The target is a bacterial cyclic nucleotide-binding domain-containing protein, possibly just one domain of it. Its site combines a largely hydrophobic helical surface with neighboring strands and loops rich in hydrogen-bonding groups.

Target sequence: MLWLGWIKSAVSRMSSICLLDTSIFLNILDVPNRNRERAEVLDKFAEYIELGCRFIIPMATVIETGNHIAQNGDGNIRRAVAQLFVDTLEQTFTNTAPFRISEWDSQHQIRQWMKAFPAHAQRNKSASRTGEGTSFGDLSIIKEFERTCSKFPMSEVFIWSLDEDLSAYHQGQPKPAP

Starting antibody Fv: VH: QVQLQESGPGLVKPSETLSLTCTVSGGSISGSNIYWGWIRQPPGKGLEWIGSISHNGIANYNPSLKSRVTISVDTSKNQFSLKMNSMTAADTAVYYCARFDILNQWDGVYEFQFYVAYWGQGTLVTVSS VL: QSALTQPPSVSGAPGQRVAISCTGSSADKLLYRDFHWYQQLPRTAPKLLIYGNDERPSGVPDRFSGSQSGTSASLVITGLQPEDEADYFCQSILLFPFVVVFGTGTKVTVL

Computed backbone of the complex, before any changes:
């Protein structure tokens, strides 16, 4: 593709890419006791759908969401929400949902995280959260964000999270509404 | 040209199981980005999606019907089928088999579409004593 | 489950313009915004009329057009013809769980 002559036109028509963290996915699935922000999350989801956003569910988000579902409430409720979660994942694998689950991390990718993790664990997560560093799960999501930025350098890419730390990860300009 | 033809009984007694088959002609049932499914329409009323299945056997069902519905595919006969248990008078409807086409274009401007490309002619199923 | 609401009927004289709305409720934040339209002539199966909001399959006259804004869609018929007398249904998808949803249907009457 001839990039130089079409940079502004191509960028203005490229759909944004949104990586969902666990806080967002729990609210979308309406997981009991983990759905307090659902109204706000659904308003944003509708906005991102209107903008034609592409959604990625990182593997860390999948695993952590599954853990929270299994640690929640009554057994019948856990079974029902777990079934919705499994059905949702199946639909992404069978191309019947507007979501893509991130490719699982290779041994090579994990070794790159291992090199970065001590420094990330040492740093304060944010100015207001000085008692903890970046978790390994959050590092995995940040690395998926970085890979996505490399794959799609002309797209807006961001992590959608209720956590201010993760929501700071952003490449490019928001795509204007059609 | 793809054509879909429903076959099966037109009369089913209450509490019994409906079994319908759709025969696909003019094309192979085995295809990517295609789902095969069932939609029903009570007389004089709207359309209700029952479910859909890929040629590989991956199925999706309307949650309101899921507990009593099974859709199956037989690629060797170029057919797919509907089984619906515990029929009641409320299940009286014209039953259509259908081909759903899917577009999931990730690159560039994202497009996701899931729509009925082809409909069968429909078969009336009456649930009556 | 939330329905896509359409007016029960619309009418027009031959040559006129009619429009059919298809509206999801405000509770349908999980409604995907790609809308498709089907024409059902009397005593026949439905037929694809518009897909992907505004695309016409081969053989559909250009007097049929579609559009989408938010969770709402519109089908417009210009130059209304007697053969356009039919029921019209919109269709979209709800997410979580995946559900194919049809509109309530609109009967078009040609006066």
């Amino acid at each position: 593709m001839l990039w130089l002559g079409w940079i502004k036109s191509a960028v203005s028509r490229m759909s944004s890419i949104c990586l969902l963290d666990t806080s967002i996915f729990l609210n979308i699935l309406d997981v009991p006791n983990r759905n307090r922000e659902r109204a706000e999350v659904l308003d944003k989801f509708a906005e991102y759908i209107e903008l034609g956003c592409r959604f990625i569910i990182p593997m860390a988000t999948v695993i952590e969401t599954g853990n929270h579902i299994a640690q929640n409430g009554d057994g019948n409720i856990r079974r029902a929400v777990a079934q919705l979660f499994v059905d949702t994942l199946e639909q992404t694998f069978t191309n019947t949902a507007p979501f893509r689950i991130s490719e699982w991390d290779s041994q090579h990718q994990i070794r790159q995280w291992m090199k970065a993790f001590p420094a990330h664990a040492q740093r304060n997560k944010s100015a207001s959260r000085t008692g903890e560093g970046t978790s390994f799960g959050d590092l995995s999501i940040i690395k998926e964000f970085e890979r996505t930025c490399s794959k799609f350098p002309m797209s807006e890419v961001f992590i959608w999270s209720l956590d201010e730390d993760l929501s700071a990860y952003h490449q490019g300009q928001p795509k204007p509404a059609p | 040209q793809v054509q879909l033809q429903e076959s099966g009984p037109g009369l089913v007694k209450p509490s019994e199981t409906l079994s319908l088959t759709c025969t696909v002609s003019g094309g192979s049932i085995s295809g990517s980005n295609i789902y095969w499914g069932w939609i029903r329409q009570p007389p004089g009323k709207g359309l209700e999606w029952i479910g859909s299945i890929s040629h590989n056997g991956i199925a999706n069902y309307n949650p309101s019907l899921k507990s009593r519905v099974t859709i199956s595919v037989d690629t060797s006969k170029n057919q797919f089928s509907l089984k619906m248990n515990s029929m009641t008078a409320a299940d009286t409807a014209v039953y259509y088999c259908a081909r759903f086409d899917i577009l999931n274009q990730w690159d560039g401007v994202y497009e996701f579409q899931f729509y009925v490309a082809y409909w069968g002619q429909g078969t009336l199923v009456t649930v009556s004593s | 489950q939330s329905a896509l609401t359409q007016p029960p009927s619309v009418s027009g004289a031959p040559g006129q313009r009619v429009a059919i709305s298809c509206t999801g409720s405000s509770a349908d934040k999980l409604l995907y915004r790609d809308f498709h339209w089907y024409q059902q002539l009397p005593r026949t199966a439905p037929k694809l009329l518009i897909y992907g909001n505004d695309e016409r399959p081969s053989g559909v006259p250009d007097r049929f057009s579609g559009s989408q804004s938010g969770t709402s869609a519109s089908l417009v018929i210009t130059g209304l013809q007697p053969e356009d007398e039919a029921d019209y249904f919109c269709q979209s998808i709800l997410l979580f769980p995946f559900v194919v949803v049809f509109g309530t249907g609109t009967k078009v009457t040609v006066l």

All structures and binding effects here are model predictions, so experiments might show something different. Numbering is sequential along each chain and follows no antibody scheme. Binder residues are marked heavy or light, and the rest belong to the target. Each variant is made from the template, the best design so far.

Light L95 rests against F45 and P98. Does a variant with L to D at light position 95 retain, exceed or fall short of the template's binding? It is predicted to fall far short. The aspartate keeps P98 but loses F45, and burying a charge in this greasy patch is probably costly.

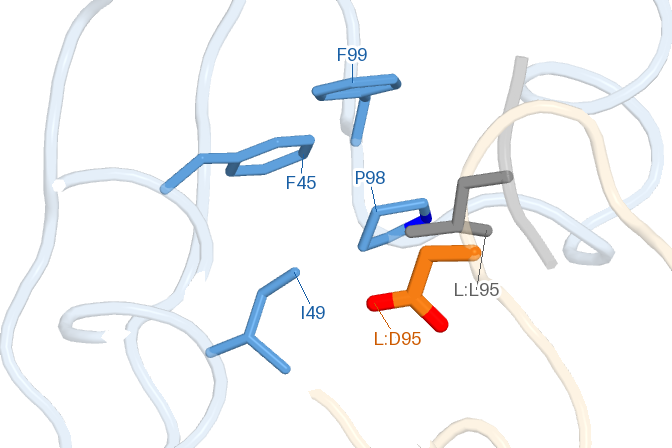
L to D at light position 95 near F45 and P98, with the old side chain gray, the new one orange and target residues blue. In every panel, a dashed line is a polar contact in that particular model; the text follows the consensus of the predictions, so the two can differ.

Heavy W106 touches R54, I56, R100 and F152, and light K29 forms a salt bridge with D43. Light Y32 meets I49 and, like light L95, P98. Would you expect W to D at heavy position 106, with K to H at light 29, Y to V at light 32 and L to W at light 95, to help engagement? No, they are predicted to hinder it greatly. No reliable bound arrangement emerges, so contacts cannot explain the loss, though removing two aromatic rings and a salt bridge may contribute.

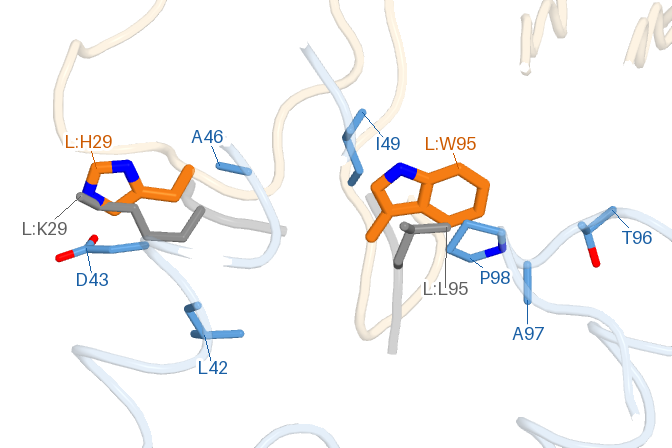
L to W at light position 95 and K to H at light 29, near D43, A46 and P98.

Heavy I58 touches E90 and T94, heavy G108 and Y110 hydrogen-bond to S15, and light L30 meets L42 and F45. Will the target be bound less tightly after I to V at heavy position 58, G to E at heavy 108, Y to F at heavy 110 and L to F at light 30? No, more tightly in the prediction, and this becomes the template. Light F30 adds A46 and I49, heavy E108 adds M14 and a backbone bond to R54, heavy F110 pairs backbones with G52, and heavy V58 keeps the same partners. Fuller coverage of the helix may help, but no mutation can be credited alone.

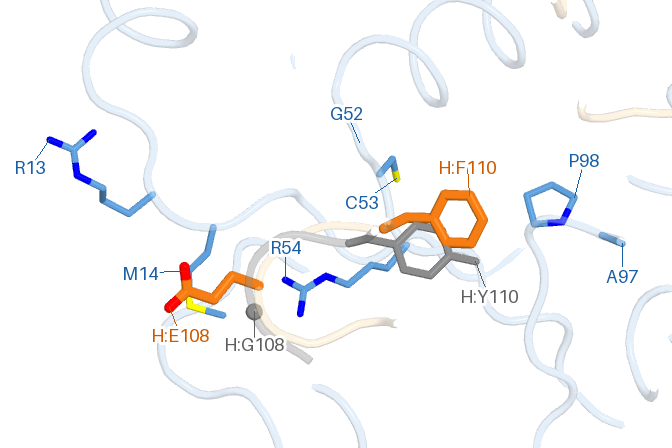
Y to F at heavy position 110 and G to E at heavy 108, near M14, G52 and R54.

Heavy N60 hydrogen-bonds to Q91. Could you say whether the binder attaches better after N to L at heavy position 60? Yes, it is predicted to attach better, and the mutation is kept. Leucine lies against Q91 and T96, while heavy F114 gains contact with T96. Nonpolar packing here seems worth more than a hydrogen bond that water could also supply.

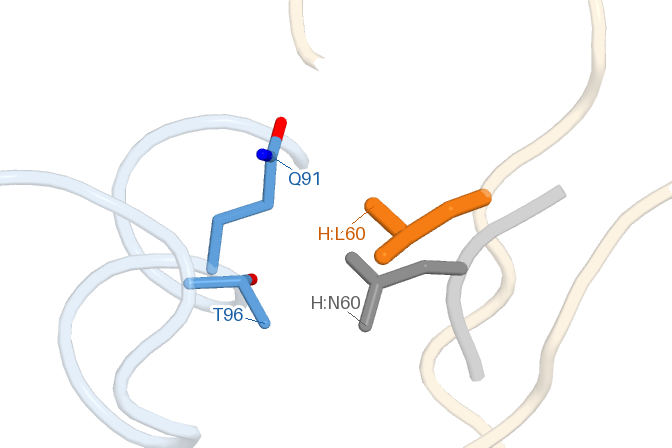
N to L at heavy position 60, beside Q91 and T96.

Heavy V116 makes no lasting contact with the target. Does V to P at heavy position 116 leave binding equal to, above or below the template's? Predicted binding falls below it. Proline also stays clear of the target, yet heavy N104 loses its backbone bond to R100 and light F98 leaves T96. Its rigid backbone may shift the heavy CDR3 loop.

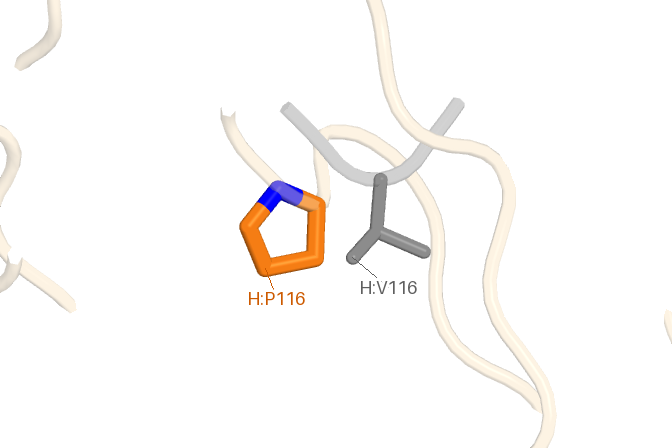
V to P at heavy position 116, with no target residue close enough to draw.

Heavy N33 hydrogen-bonds to N95. Light L95 touches I49 and P98, light F96 meets I28, L42 and F45, and light F98 meets T96. Would you expect N to D at heavy position 33, L to F at light 95, F to D at light 96 and F to P at light 98 to aid engagement? No, modelled engagement is far poorer. The binder cannot be placed with confidence, so blaming disruption of the hydrophobic light CDR3 loop is only an inference.

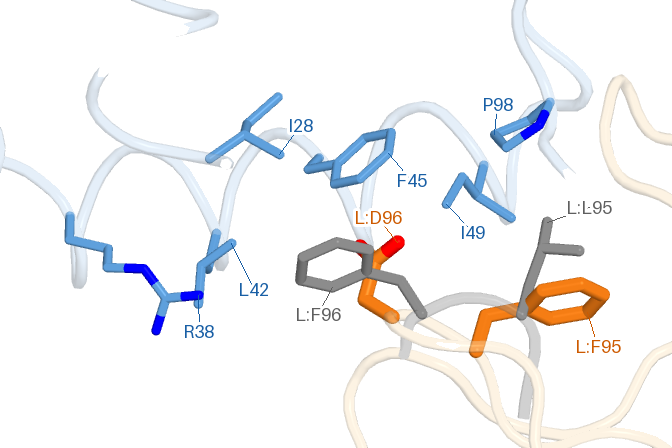
F to D at light position 96 and L to F at light 95, overlaid on the template's pose near I28, F45 and I49.

Heavy N56 only grazes T94. Will the target be held less tightly after N to Q at heavy position 56? No, about equally tightly by prediction, and the template stays. The longer amide still just brushes T94, apparently adding little, while heavy E108 loses M14.

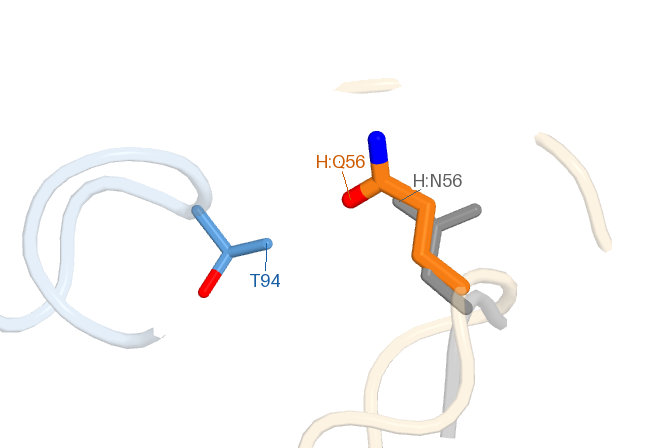
N to Q at heavy position 56, beside T94.

Heavy Y35 hydrogen-bonds to T94 and T96, heavy L60 touches Q91 and T96, heavy F110 meets G52 and P98, and light F30 covers L42, F45, A46 and I49. Does the binder attach better after Y to H at heavy position 35, L to N at heavy 60, F to Y at heavy 110 and F to L at light 30? No, it is expected to attach less well. Heavy H35 scarcely reaches the threonines, heavy N60 returns to bonding Q91, heavy Y110 bonds to A97 instead of G52, and light L30 loses L42 and I49. Three mutations undo earlier changes, so the histidine's share is unclear.

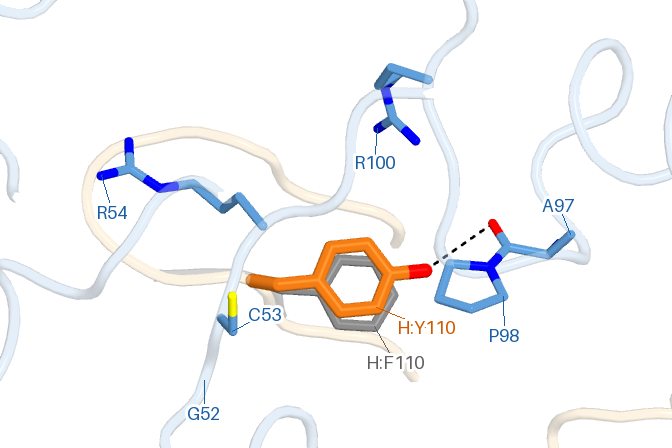
F to Y at heavy position 110, near G52, R54 and A97.

Heavy V58 touches E90 and T94, heavy N104 hydrogen-bonds to N95, A97 and R100, heavy E108 bonds to S15 and R54, and light F30 spans L42 to I49. How does a variant with V to N at heavy position 58, N to F at heavy 104, E to Y at heavy 108 and F to M at light 30 compare with the template? Its computed binding falls short. Heavy F104 touches N95 and R100 without hydrogen bonds, heavy N58 loses E90, heavy Y108 loses R54, and light M30 loses A46 and I49. Both lost bonds and thinner packing may matter.

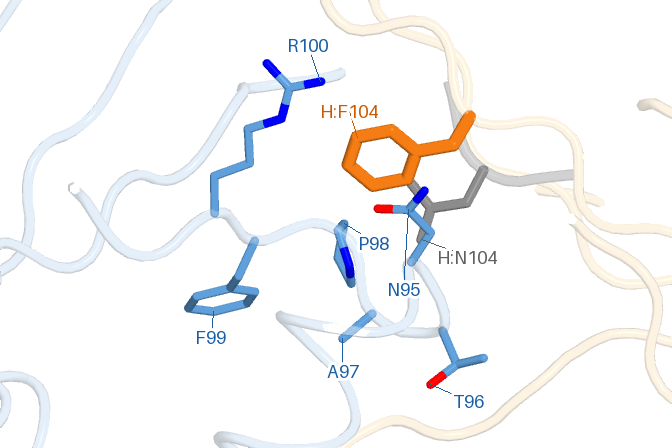
N to F at heavy position 104, near N95, A97 and R100.

Heavy N33 bonds to N95, heavy N56 skims T94, light L95 meets I49 and P98, and light F96 touches I28, L42 and F45. Would you expect N to Y at heavy position 33, N to Q at heavy 56, L to I at light 95 and F to W at light 96 to help engagement? Yes, they are predicted to help, and all four are carried forward. Light W96 reaches I28, F45, T88 and F99, light I95 keeps I49, and heavy Y33 leans on N95. The larger rings plausibly fill more space, though neither is tested alone, whereas heavy Q56 does little by itself.

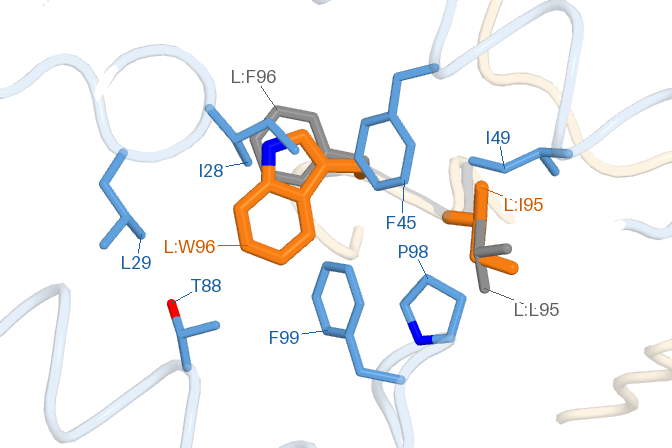
F to W at light position 96 and L to I at light 95, near I28, F45, T88 and F99.

Heavy I102 touches N95, heavy F112 touches T96, and heavy W106 lies among I17, R54, I56, R100 and F152. Light P57 has no stable target partner. Will the target be bound less tightly after I to V at heavy position 102, W to F at heavy 106, F to L at heavy 112 and P to A at light 57? No, predicted binding is about equal, and the template is unchanged. Heavy V102 and L112 keep the same partners, and heavy F106 trades I17 and F152 for F55. Smaller hydrophobic groups seem adequate here.

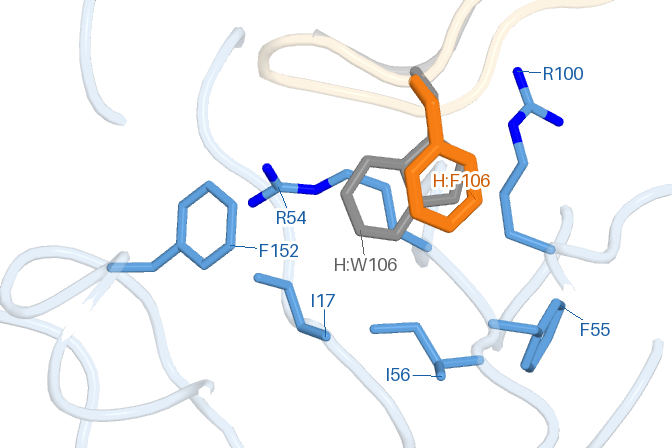
W to F at heavy position 106, near R54, F55, I56 and R100.

Heavy Y35 bonds to T94 and T96, heavy W106 sits by I56 and R100, heavy F110 meets G52 and P98, and heavy F114 touches T96. Could you say whether attachment improves after Y to K at heavy position 35, W to L at heavy 106, F to D at heavy 110 and F to S at heavy 114? No, it is predicted to be far weaker. There is no dependable pose to inspect, but removing four aromatic side chains while adding two charges probably undermines packing.

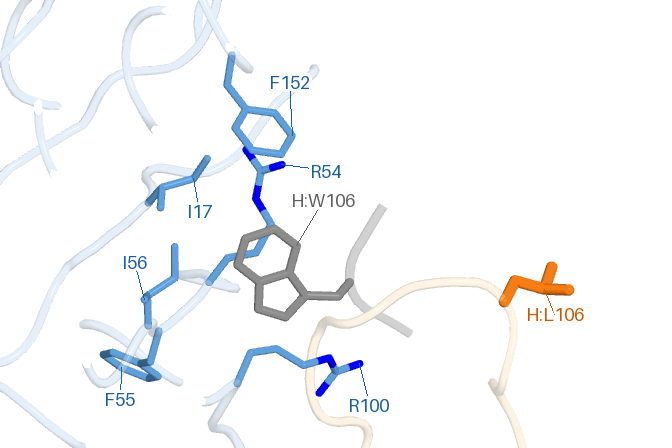
W to L at heavy position 106, overlaid on the template's pose near I56, R100 and F152.

Heavy Y35 bonds to T94 and T96, heavy F110 meets G52 and P98, light Y32 touches I49, and light R33 forms a salt bridge with E50. Does a variant with Y to H at heavy position 35, F to Y at heavy 110, Y to M at light 32 and R to H at light 33 match, exceed or trail the template? It trails in predicted binding. Heavy Y110 adds R54 and A97, and light M32 keeps I49. However, heavy H35 loses both hydrogen bonds and light H33 loses the salt bridge, which may explain the decline.

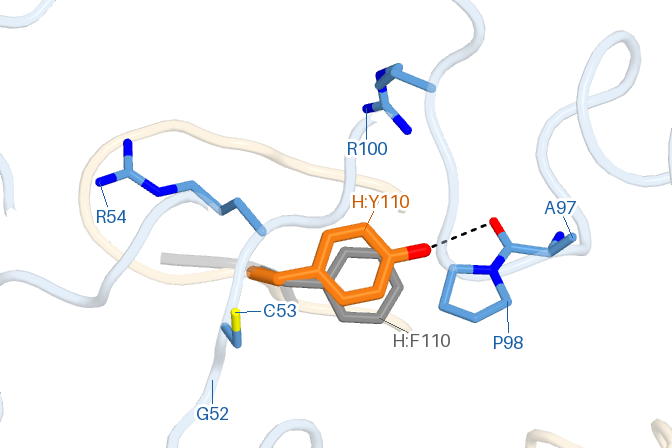
F to Y at heavy position 110, beside R54, A97 and P98.

Heavy V58 touches E90 and T94, heavy F114 meets T96, light W96 nestles among I28, F45, T88 and F99, and light F98 brushes Q91 and T96. Would you expect V to R at heavy position 58, F to N at heavy 114, W to L at light 96 and F to N at light 98 to help engagement? No, they are predicted to hinder it severely. The bound arrangement is too uncertain to show why, though lost aromatic surface is again a plausible cause.

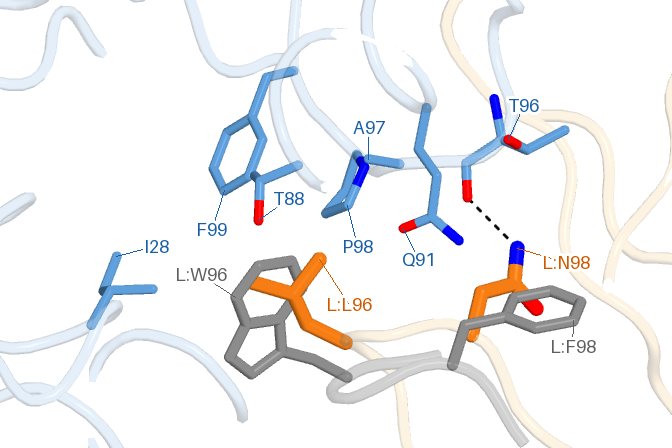
W to L at light position 96 and F to N at light 98, near I28, T88, Q91 and T96.

The best design carries heavy Y33, Q56, V58, L60, E108 and F110 with light F30, I95 and W96. It has a confidently modelled interface and is predicted to bind far better than the start.

Final sequence: VH: QVQLQESGPGLVKPSETLSLTCTVSGGSISGSYIYWGWIRQPPGKGLEWIGSISHQGVALYNPSLKSRVTISVDTSKNQFSLKMNSMTAADTAVYYCARFDILNQWDEVFEFQFYVAYWGQGTLVTVSS VL: QSALTQPPSVSGAPGQRVAISCTGSSADKFLYRDFHWYQQLPRTAPKLLIYGNDERPSGVPDRFSGSQSGTSASLVITGLQPEDEADYFCQSILIWPFVVVFGTGTKVTVL

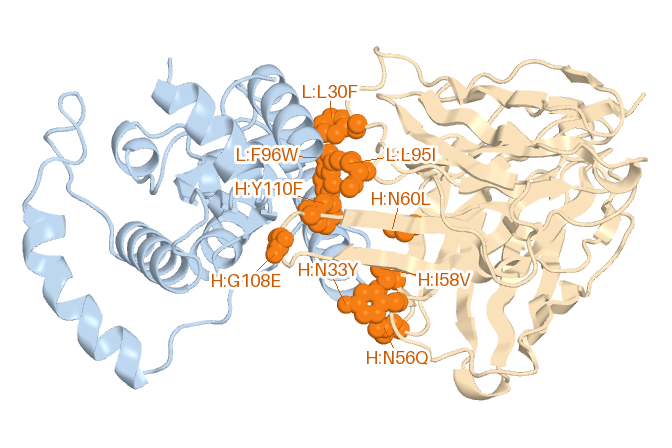
The final complex, with the target pale blue, the binder pale orange and side chains that differ from the start as orange spheres.

Against this target, the predictions favor hydrophobic cover around I28, F45 and I49, with aromatic rings at light 30 and 96 and a branched aliphatic residue at light 95. Along Q91 to R100, they favor leucine at heavy 60 and hydrogen bonding from tyrosine at heavy 35 and asparagine at heavy 104. Heavy 106 appears to accept tryptophan or phenylalanine, heavy 108 and 110 supply backbone bonds, and basic residues at light 29 and 33 complement D43 and E50. Most of these preferences are inferred from grouped mutations. The predictions argue against aspartate at light 95, proline at heavy 116, and replacing several interface aromatics with polar or charged residues.